# Fitting a helical minibinder to the loops and helices of DsbA

This site on the disulfide bond formation protein DsbA from Baekduia soli posed a mixed chemical problem. Nonpolar side chains lay beside exposed loop backbone and charged residues, so a binder had to cover greasy surface while compensating the polar groups it took away from water.

Target sequence: MCTGYGPRTPVDEPRTLTSAPLPGLRDDDHVRGTGELVVMYGDFSCPRCAVVALELAHGGDRVAFRHFALKARHPRAVALARAAEAAALQDAFWAFHDALFSDQGHIDDPHLWQRCATLGLDVARFDADRRSDAVARRVARDLQEGMRAGVTATPALLRPR

Starting minibinder, 79 residues: QEEEEEKRALIARLRKKGLSKAAIEWFIAAARRIMRQPRRSGGASAEEVREEFEILFILAIEFDEEIKDDEERERRRRQ

Computed backbone of the complex, before any changes:
Amino acid sequence: MCTGYGPRTPVDEPRTLTSAPLPGLRDDDHVRGTGELVVMYGDFSCPRCAVVALELAHGGDRVAFRHFALKARHPRAVALARAAEAAALQDAFWAFHDALFSDQGHIDDPHLWQRCATLGLDVARFDADRRSDAVARRVARDLQEGMRAGVTATPALLRPR
Amino acid sequence: QEEEEEKRALIARLRKKGLSKAAIEWFIAAARRIMRQPRRSGGASAEEVREEFEILFILAIEFDEEIKDDEERERRRRQ
């Protein structure tokens, strides 16, 4: 659990991790890699999510990433999820995803703009899109879907049987 | 028993705050999952469970806020 509240659990624990039936892929899921699919519910402010997401990336695992962002857990969680979706509208979801998880100490707006510039993104468009209702709806959908699937903490990994 | 009473008290508080059915159901499911889990230290304490319930209570409130915000966005989009 990536909350930082109290000593109840290790940061990243898989109390929500189960051997569940394969979650359905959607046409708009962010997917990369090859092999058996893992669906990850994650939060860009969560230190354990960074470890797991980068391990999956290094292994080349086939991953669908979905947001599970709550401000009470991490103050920037929702803003970062929306930023990644804004980058996704310019075909840069995974590049932005990896940049965020590789450096969780630099998640304020000036650094987000710098990452956009480094990736060659249109910064004005990024800034408008991350505030858009469309991005907000996408992030909210992932949260609601994750909660209905029983996710209570991040990271949560769902695998086909 | 003490844990069950604390859970019921928190549910009552969430209902009094007017949380949506979905947010309350999520809290109930999450609290039950915590109650069923083995403790990592080899012995559960009422304090550890209470702390986890307080975190879930805050998260349920935020979840409810997001549900309501999303419903309002959908209402505006359909108009």

All structures and outcomes here came from computation, and none was measured in an experiment.

In the starting model, the binder's second helix laid Trp26 against target Met147 and Thr152. Its third helix ran from the target loop at Leu70 to Arg73 along the target helix spanning Asp133 to Met147. Each step was made on the best design so far, and its substitutions were carried forward only if predicted binding improved.

## The binder's loop and third helix

Step 1 changed binder arginine 40 to glutamine, and computed binding stayed about level. This loop arginine had only grazed target Arg8 and Thr9, and glutamine found no lasting partner, so there was apparently little to lose.

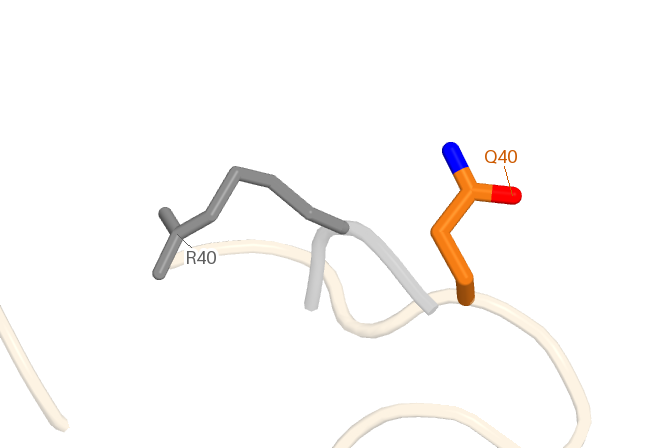
Arginine 40 to glutamine, with the old binder laid onto the new pose, the old side chain gray and the new one orange; target residues, blue in close-ups, were too distant to draw. Each close-up shows one of several predicted models, with close polar atoms joined by dashes; the description keeps to bonds found in a majority of the models.

Step 2, binder arginine 76 to valine, was predicted to be tolerated but brought no gain. The third helix lost its salt bridge to target Asp133, and binder Arg73 also stopped touching that aspartate. Ion pairs at a rim often contribute little because water competes for both charges, which may have applied here.

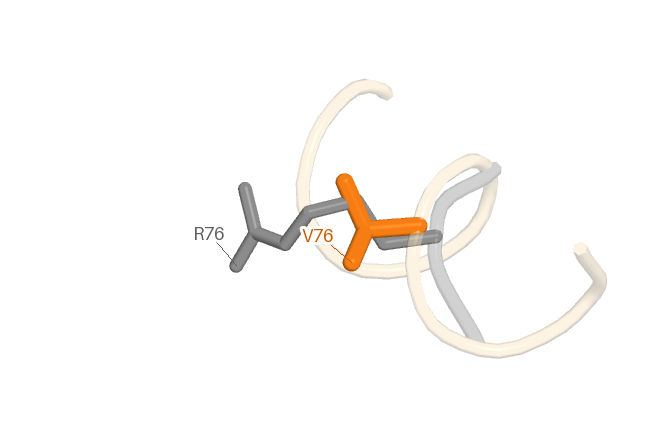
Arginine 76 to valine, with the old binder laid onto the new pose and no target residue near enough to draw.

Step 3 combined binder alanine 30 to leucine, leucine 59 to asparagine and arginine 76 to leucine. Predicted affinity was far lower, and the binder could not be placed reliably. Ala30 had rested on target Thr152, Leu59 on target Leu70 and Arg73, and Arg76 had paired with target Asp133. Crowding at position 30 or lost nonpolar contact at 59 seemed likelier causes than losing the dispensable salt bridge, but neither was isolated.

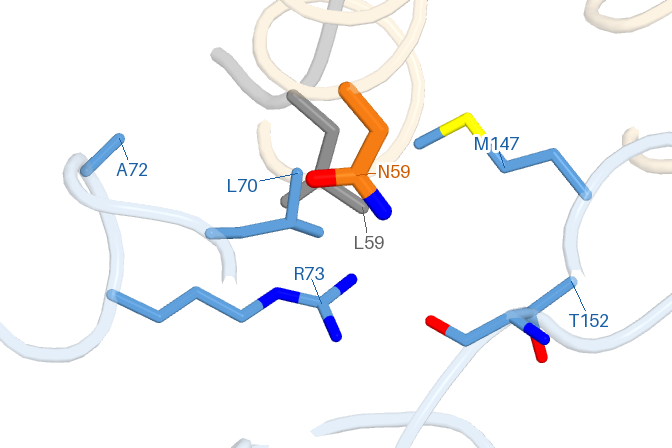
Leucine 59 to asparagine, with target Leu70, Ala72, Arg73, Met147 and Thr152.

In step 4, binder isoleucine 34 to glutamate, glutamine 37 to tyrosine and arginine 73 to tyrosine left predicted affinity about the same. Position 34 remained off the interface, and position 37 let go of target Arg15. Binder Arg73 had lain against target Asp133 and Ala136, near the like charge of target Arg82, whereas tyrosine leaned on target Arg137. The pose shifted, pairing binder Glu52 with target Arg73 and bringing binder Leu59 onto target Ala72, so gains may have offset losses.

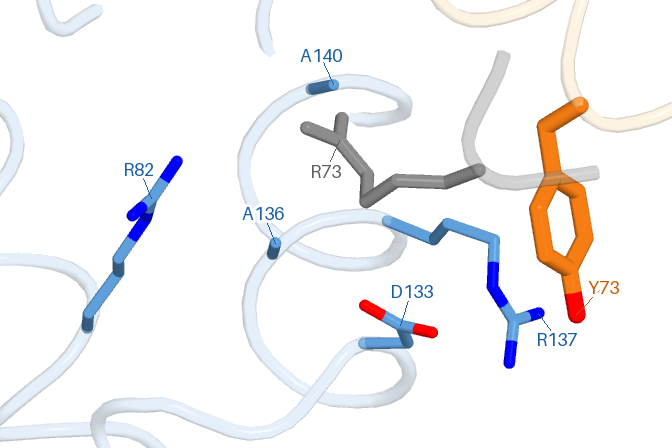
Binder arginine 73 to tyrosine, with target Arg82, Asp133, Ala136, Arg137 and Ala140.

Step 5, binder isoleucine 34 to leucine, made no real difference to computed binding. Neither isomer held a contact with the target from this position in the second helix.

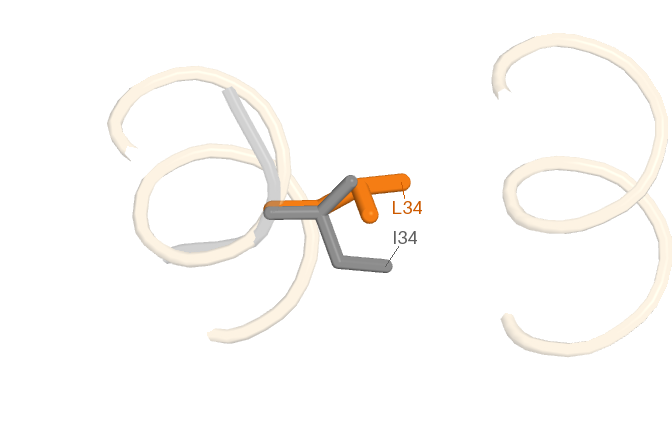
Isoleucine 34 to leucine, with the old binder laid onto the new pose and no target residue within drawing range.

## Charged positions and their neighbours

Step 6 changed binder glutamate 62 to valine, and computed binding went down sharply. From the third helix, glutamate had nestled against target Leu70 and Lys71 and hydrogen-bonded to the backbone of Lys71 and Ala72. The variant had no dependable pose. A carboxylate can accept hydrogen bonds from backbone amides and valine cannot, which suggested that Glu62 anchored the binder on this loop.

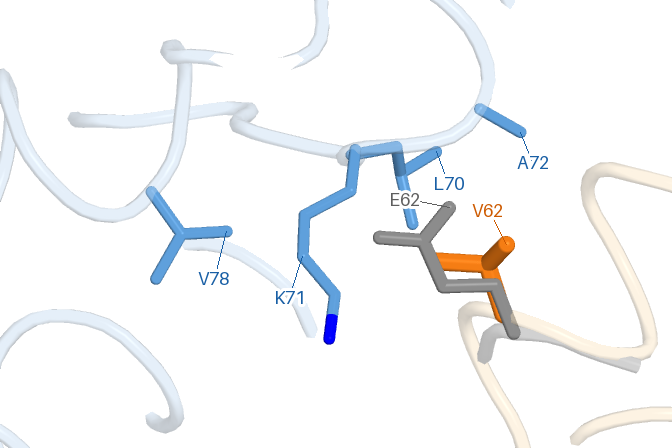
Glutamate 62 to valine, with the variant laid onto the earlier pose beside target Leu70, Lys71, Ala72 and Val78.

Step 7, binder glutamate 74 to leucine, was predicted to be neutral. Leucine settled against target Arg137, which glutamate had only brushed. Binder Asp70 also gained a salt bridge to that arginine, and binder Arg33 reached target Leu17. These added contacts did not explain the flat result.

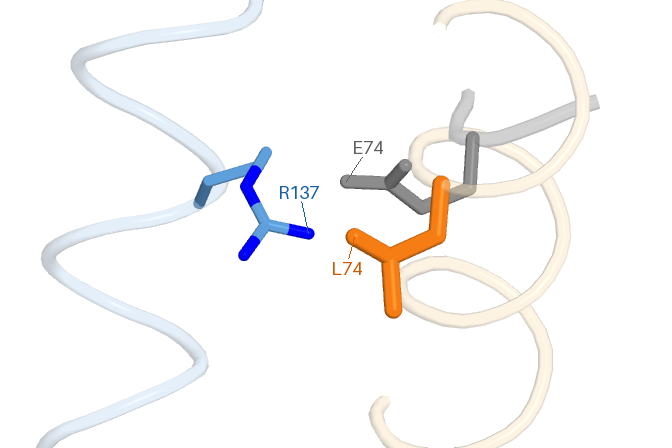
Glutamate 74 to leucine, beside target Arg137.

With binder glutamate 52 to glutamine in step 8, predicted affinity was essentially unchanged. Neither side chain engaged the target steadily, so this charge on the third helix appeared dispensable.

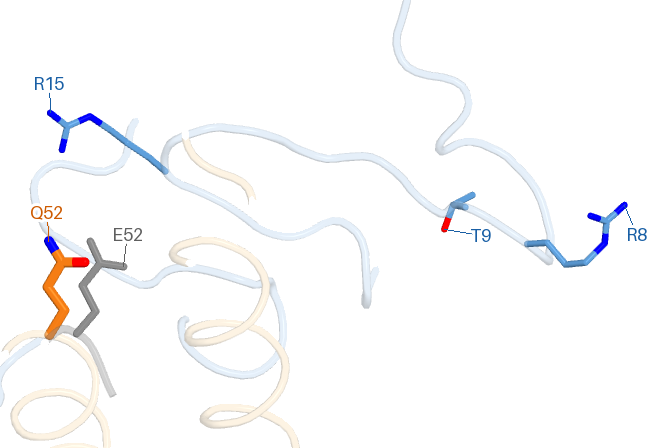
Glutamate 52 to glutamine, with target Arg8, Thr9 and Arg15.

Step 9, binder arginine 73 to aspartate, was predicted to weaken binding. Reversing a charge near target Arg82 might look helpful, but aspartate found no partner and gave up the contacts with target Asp133 and Ala136. The pose moved, and although binder Leu59 gained target Ala72, binder Glu62 lost its packing on target Lys71 and its backbone hydrogen bonds. Repulsion from target Asp133 may have displaced the helix, with a cost several turns away.

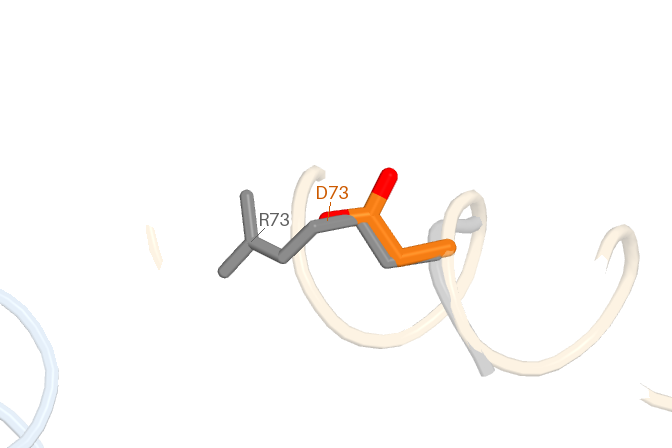
Binder arginine 73 to aspartate, with the old binder laid onto the new pose and no target residue close enough to show.

Step 10 brought together binder leucine 59 to phenylalanine, isoleucine 67 to phenylalanine and glutamate 74 to serine. The variant was predicted to bind far more weakly, and its placement was uncertain. Leu59 had fitted against target Leu70 and Arg73 and Ile67 against target Gln144, while Glu74 had hardly reached target Arg137. The rigid rings may have been too bulky, though no single substitution could be blamed.

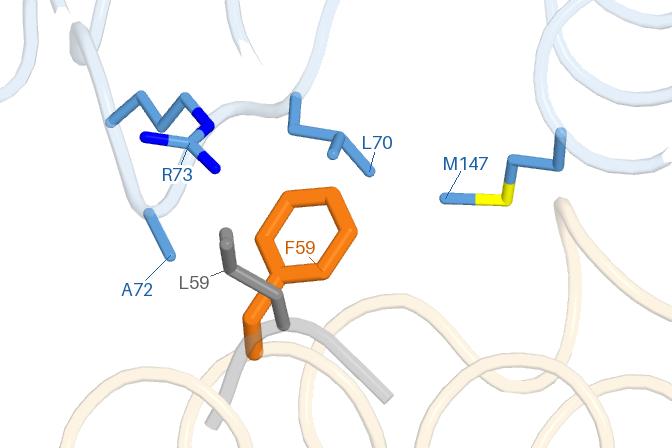
Leucine 59 to phenylalanine, with the variant laid onto the earlier pose beside target Leu70, Ala72, Arg73 and Met147.

Step 11 changed binder arginine 33 to aspartate, isoleucine 34 to leucine and arginine 73 to glutamate, and computed binding went down. Position 33 traded a hydrogen bond to the backbone of target Gly150 for one to Thr152, while Leu34 and Glu73 had no steady partners. In the shifted pose, binder Phe63 and Asp70 met target Arg148, and binder Glu66 met target Gln144. However, binder Leu59 left target Arg73, and binder Glu62 lost target Leu70 and its bond to the Lys71 backbone. As in step 9, an acid at position 73 accompanied a loosened grip on the loop, although here it was not the only change.

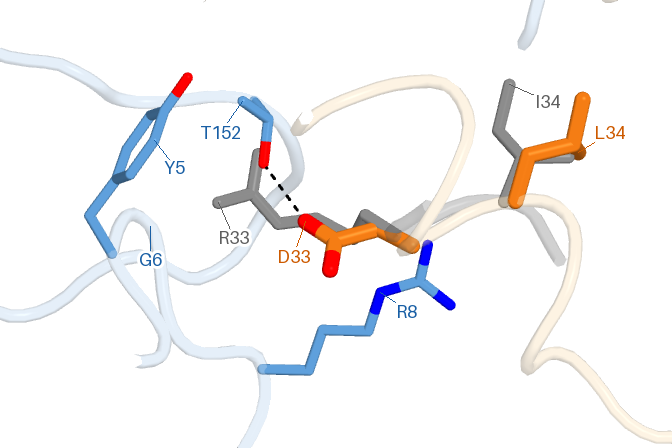
Arginine 33 to aspartate and isoleucine 34 to leucine, with the old binder laid onto the new pose, near target Tyr5, Gly6, Arg8 and Thr152.

In step 12, binder glutamate 52 to glutamine, glutamate 62 to alanine and aspartate 70 to glutamine were predicted to be severely damaging. No trustworthy pose emerged. Gln52 alone had been tolerated, so suspicion fell on Ala62, which could not reproduce glutamate's hydrogen bonds. Replacing Asp70, which had touched target Ala140 and hydrogen-bonded to Gln144, may have added to the loss.

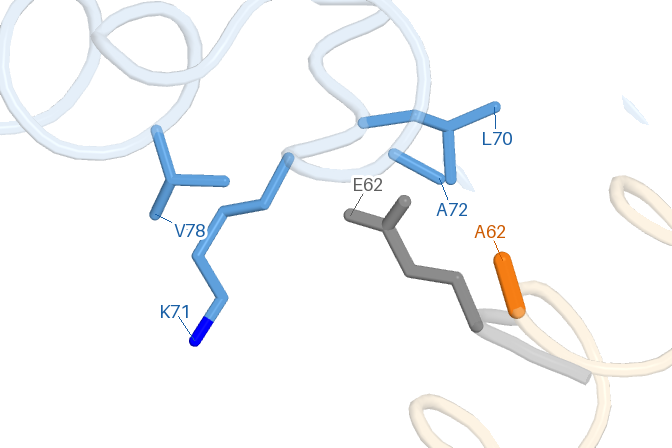
Glutamate 62 to alanine, with target Leu70, Lys71, Ala72 and Val78.

## In and around the centre of the interface

Step 13 changed binder isoleucine 61 to lysine. Predicted affinity was higher, and this variant replaced the starting sequence as the best design so far. Neither residue contacted the target steadily, though binder Leu59 now reached target Ala72. That contact had also appeared in steps 4 and 9 without a net benefit, so the contacts left the gain largely unexplained.

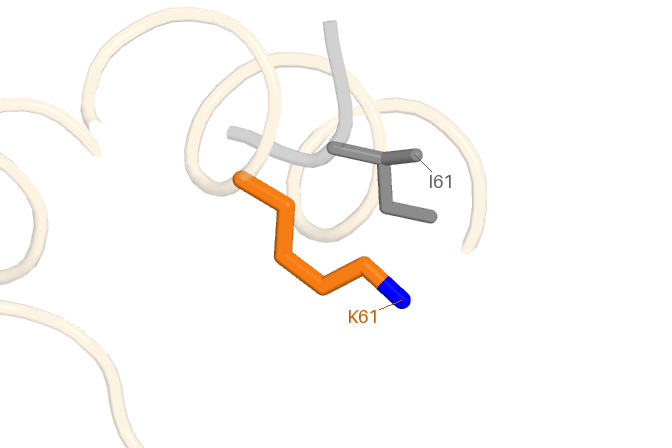
Isoleucine 61 to lysine, with no target residue near enough to draw.

Step 14 added binder arginine 33 to isoleucine, glutamate 62 to methionine and arginine 73 to asparagine to the Lys61 design. Computed binding went down steeply, leaving no reliable pose. Arg33 had by then only skimmed target Thr152 and Ala153, while binder Arg73 had still rested on target Asp133 and Ala136. Methionine offered glutamate's reach without its carboxylate, so lost hydrogen bonds to the target loop were again a plausible, though unisolated, cause.

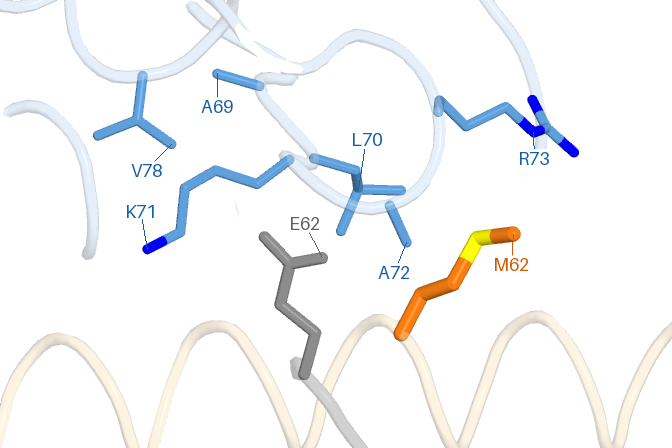
Glutamate 62 to methionine, with target Ala69, Leu70, Lys71, Ala72, Arg73 and Val78.

Step 15, binder phenylalanine 63 to tryptophan, was predicted to weaken binding greatly. Phenylalanine had lain on target Gln144 and Met147, and tryptophan lay on Leu143 and Met147. That modest exchange hardly accounted for the loss, but the larger indole may have fitted poorly between the binder and target helices.

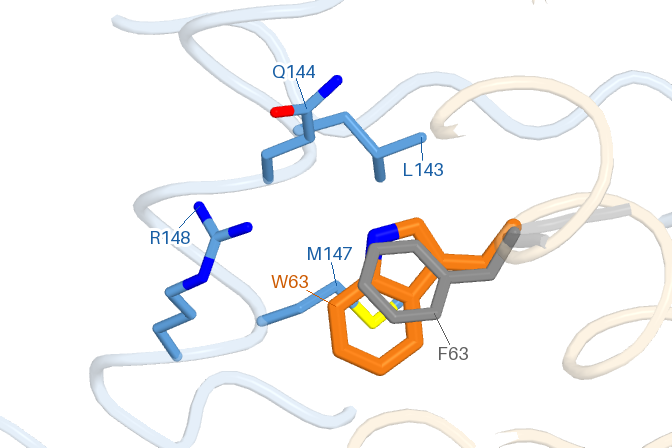
Phenylalanine 63 to tryptophan, with target Leu143, Gln144, Met147 and Arg148.

Step 16 combined binder isoleucine 55 to methionine, leucine 56 to tyrosine and leucine 59 to methionine. The variant was predicted to bind more tightly, and all three were kept. Met55 reached target Ala72, where isoleucine had made no lasting contact. Leu56 had merely grazed target Arg73, whereas Tyr56 hydrogen-bonded to the backbone of target Thr152. Met59 retained target Leu70 and Arg73 but not Ala72, which binder Ile58 now touched, and binder Arg73 gained target Arg137. Flexible methionines and a well-placed hydroxyl plausibly suited these loops, but the credit belonged to the set.

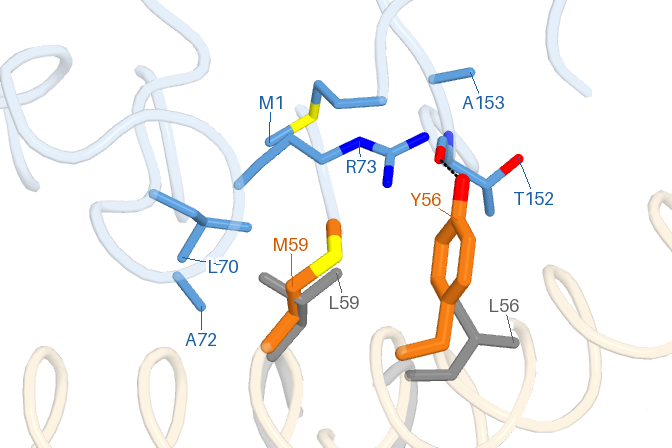
Leucine 59 to methionine and leucine 56 to tyrosine, with target Met1, Leu70, Ala72, Arg73, Thr152 and Ala153.

## The interface as a whole

The best design overall came from step 16 and carried Met55, Tyr56, Met59 and Lys61. Its predicted affinity was far higher than the starting design's, and its interface was modelled with confidence.

Final sequence: QEEEEEKRALIARLRKKGLSKAAIEWFIAAARRIMRQPRRSGGASAEEVREEFEMYFIMAKEFDEEIKDDEERERRRRQ

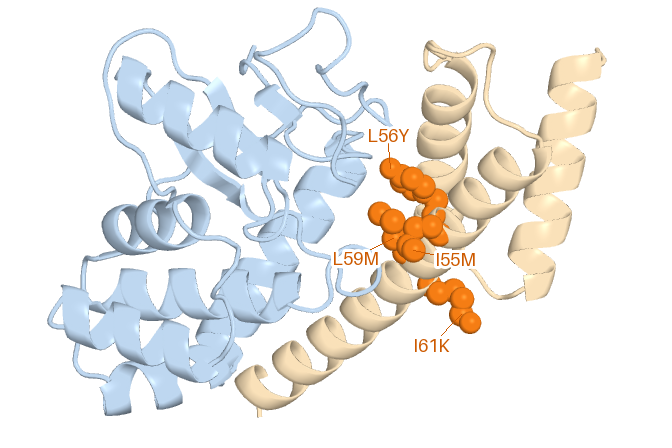
The whole final complex, with the target pale blue, the binder pale orange and the side chains that differ from the start as orange spheres.

The predictions favored a binder with glutamate at 62 to hydrogen-bond to the backbone of target Lys71 and Ala72, and phenylalanine at 63 against target Leu143, Gln144 and Met147. They also favored lysine at 61 and, as a group, methionines at 55 and 59 over the target's Leu70 loop with tyrosine at 56 reaching the Thr152 backbone. Binder Trp26 covered target Phe68, Met147 and Thr152 and bonded to the Val151 backbone, but it was never varied. Binder Ala30, Glu66, Ile67 and Asp70 also kept their contacts without being tested alone.

Binder positions 34, 40, 52, 74 and 76 accepted the single substitutions tried. The predictions argued against replacing Glu62, enlarging Phe63 to tryptophan or putting an acid at binder position 73. Less certainly, they disfavored extra bulk at 30 and 67, and asparagine or phenylalanine at 59.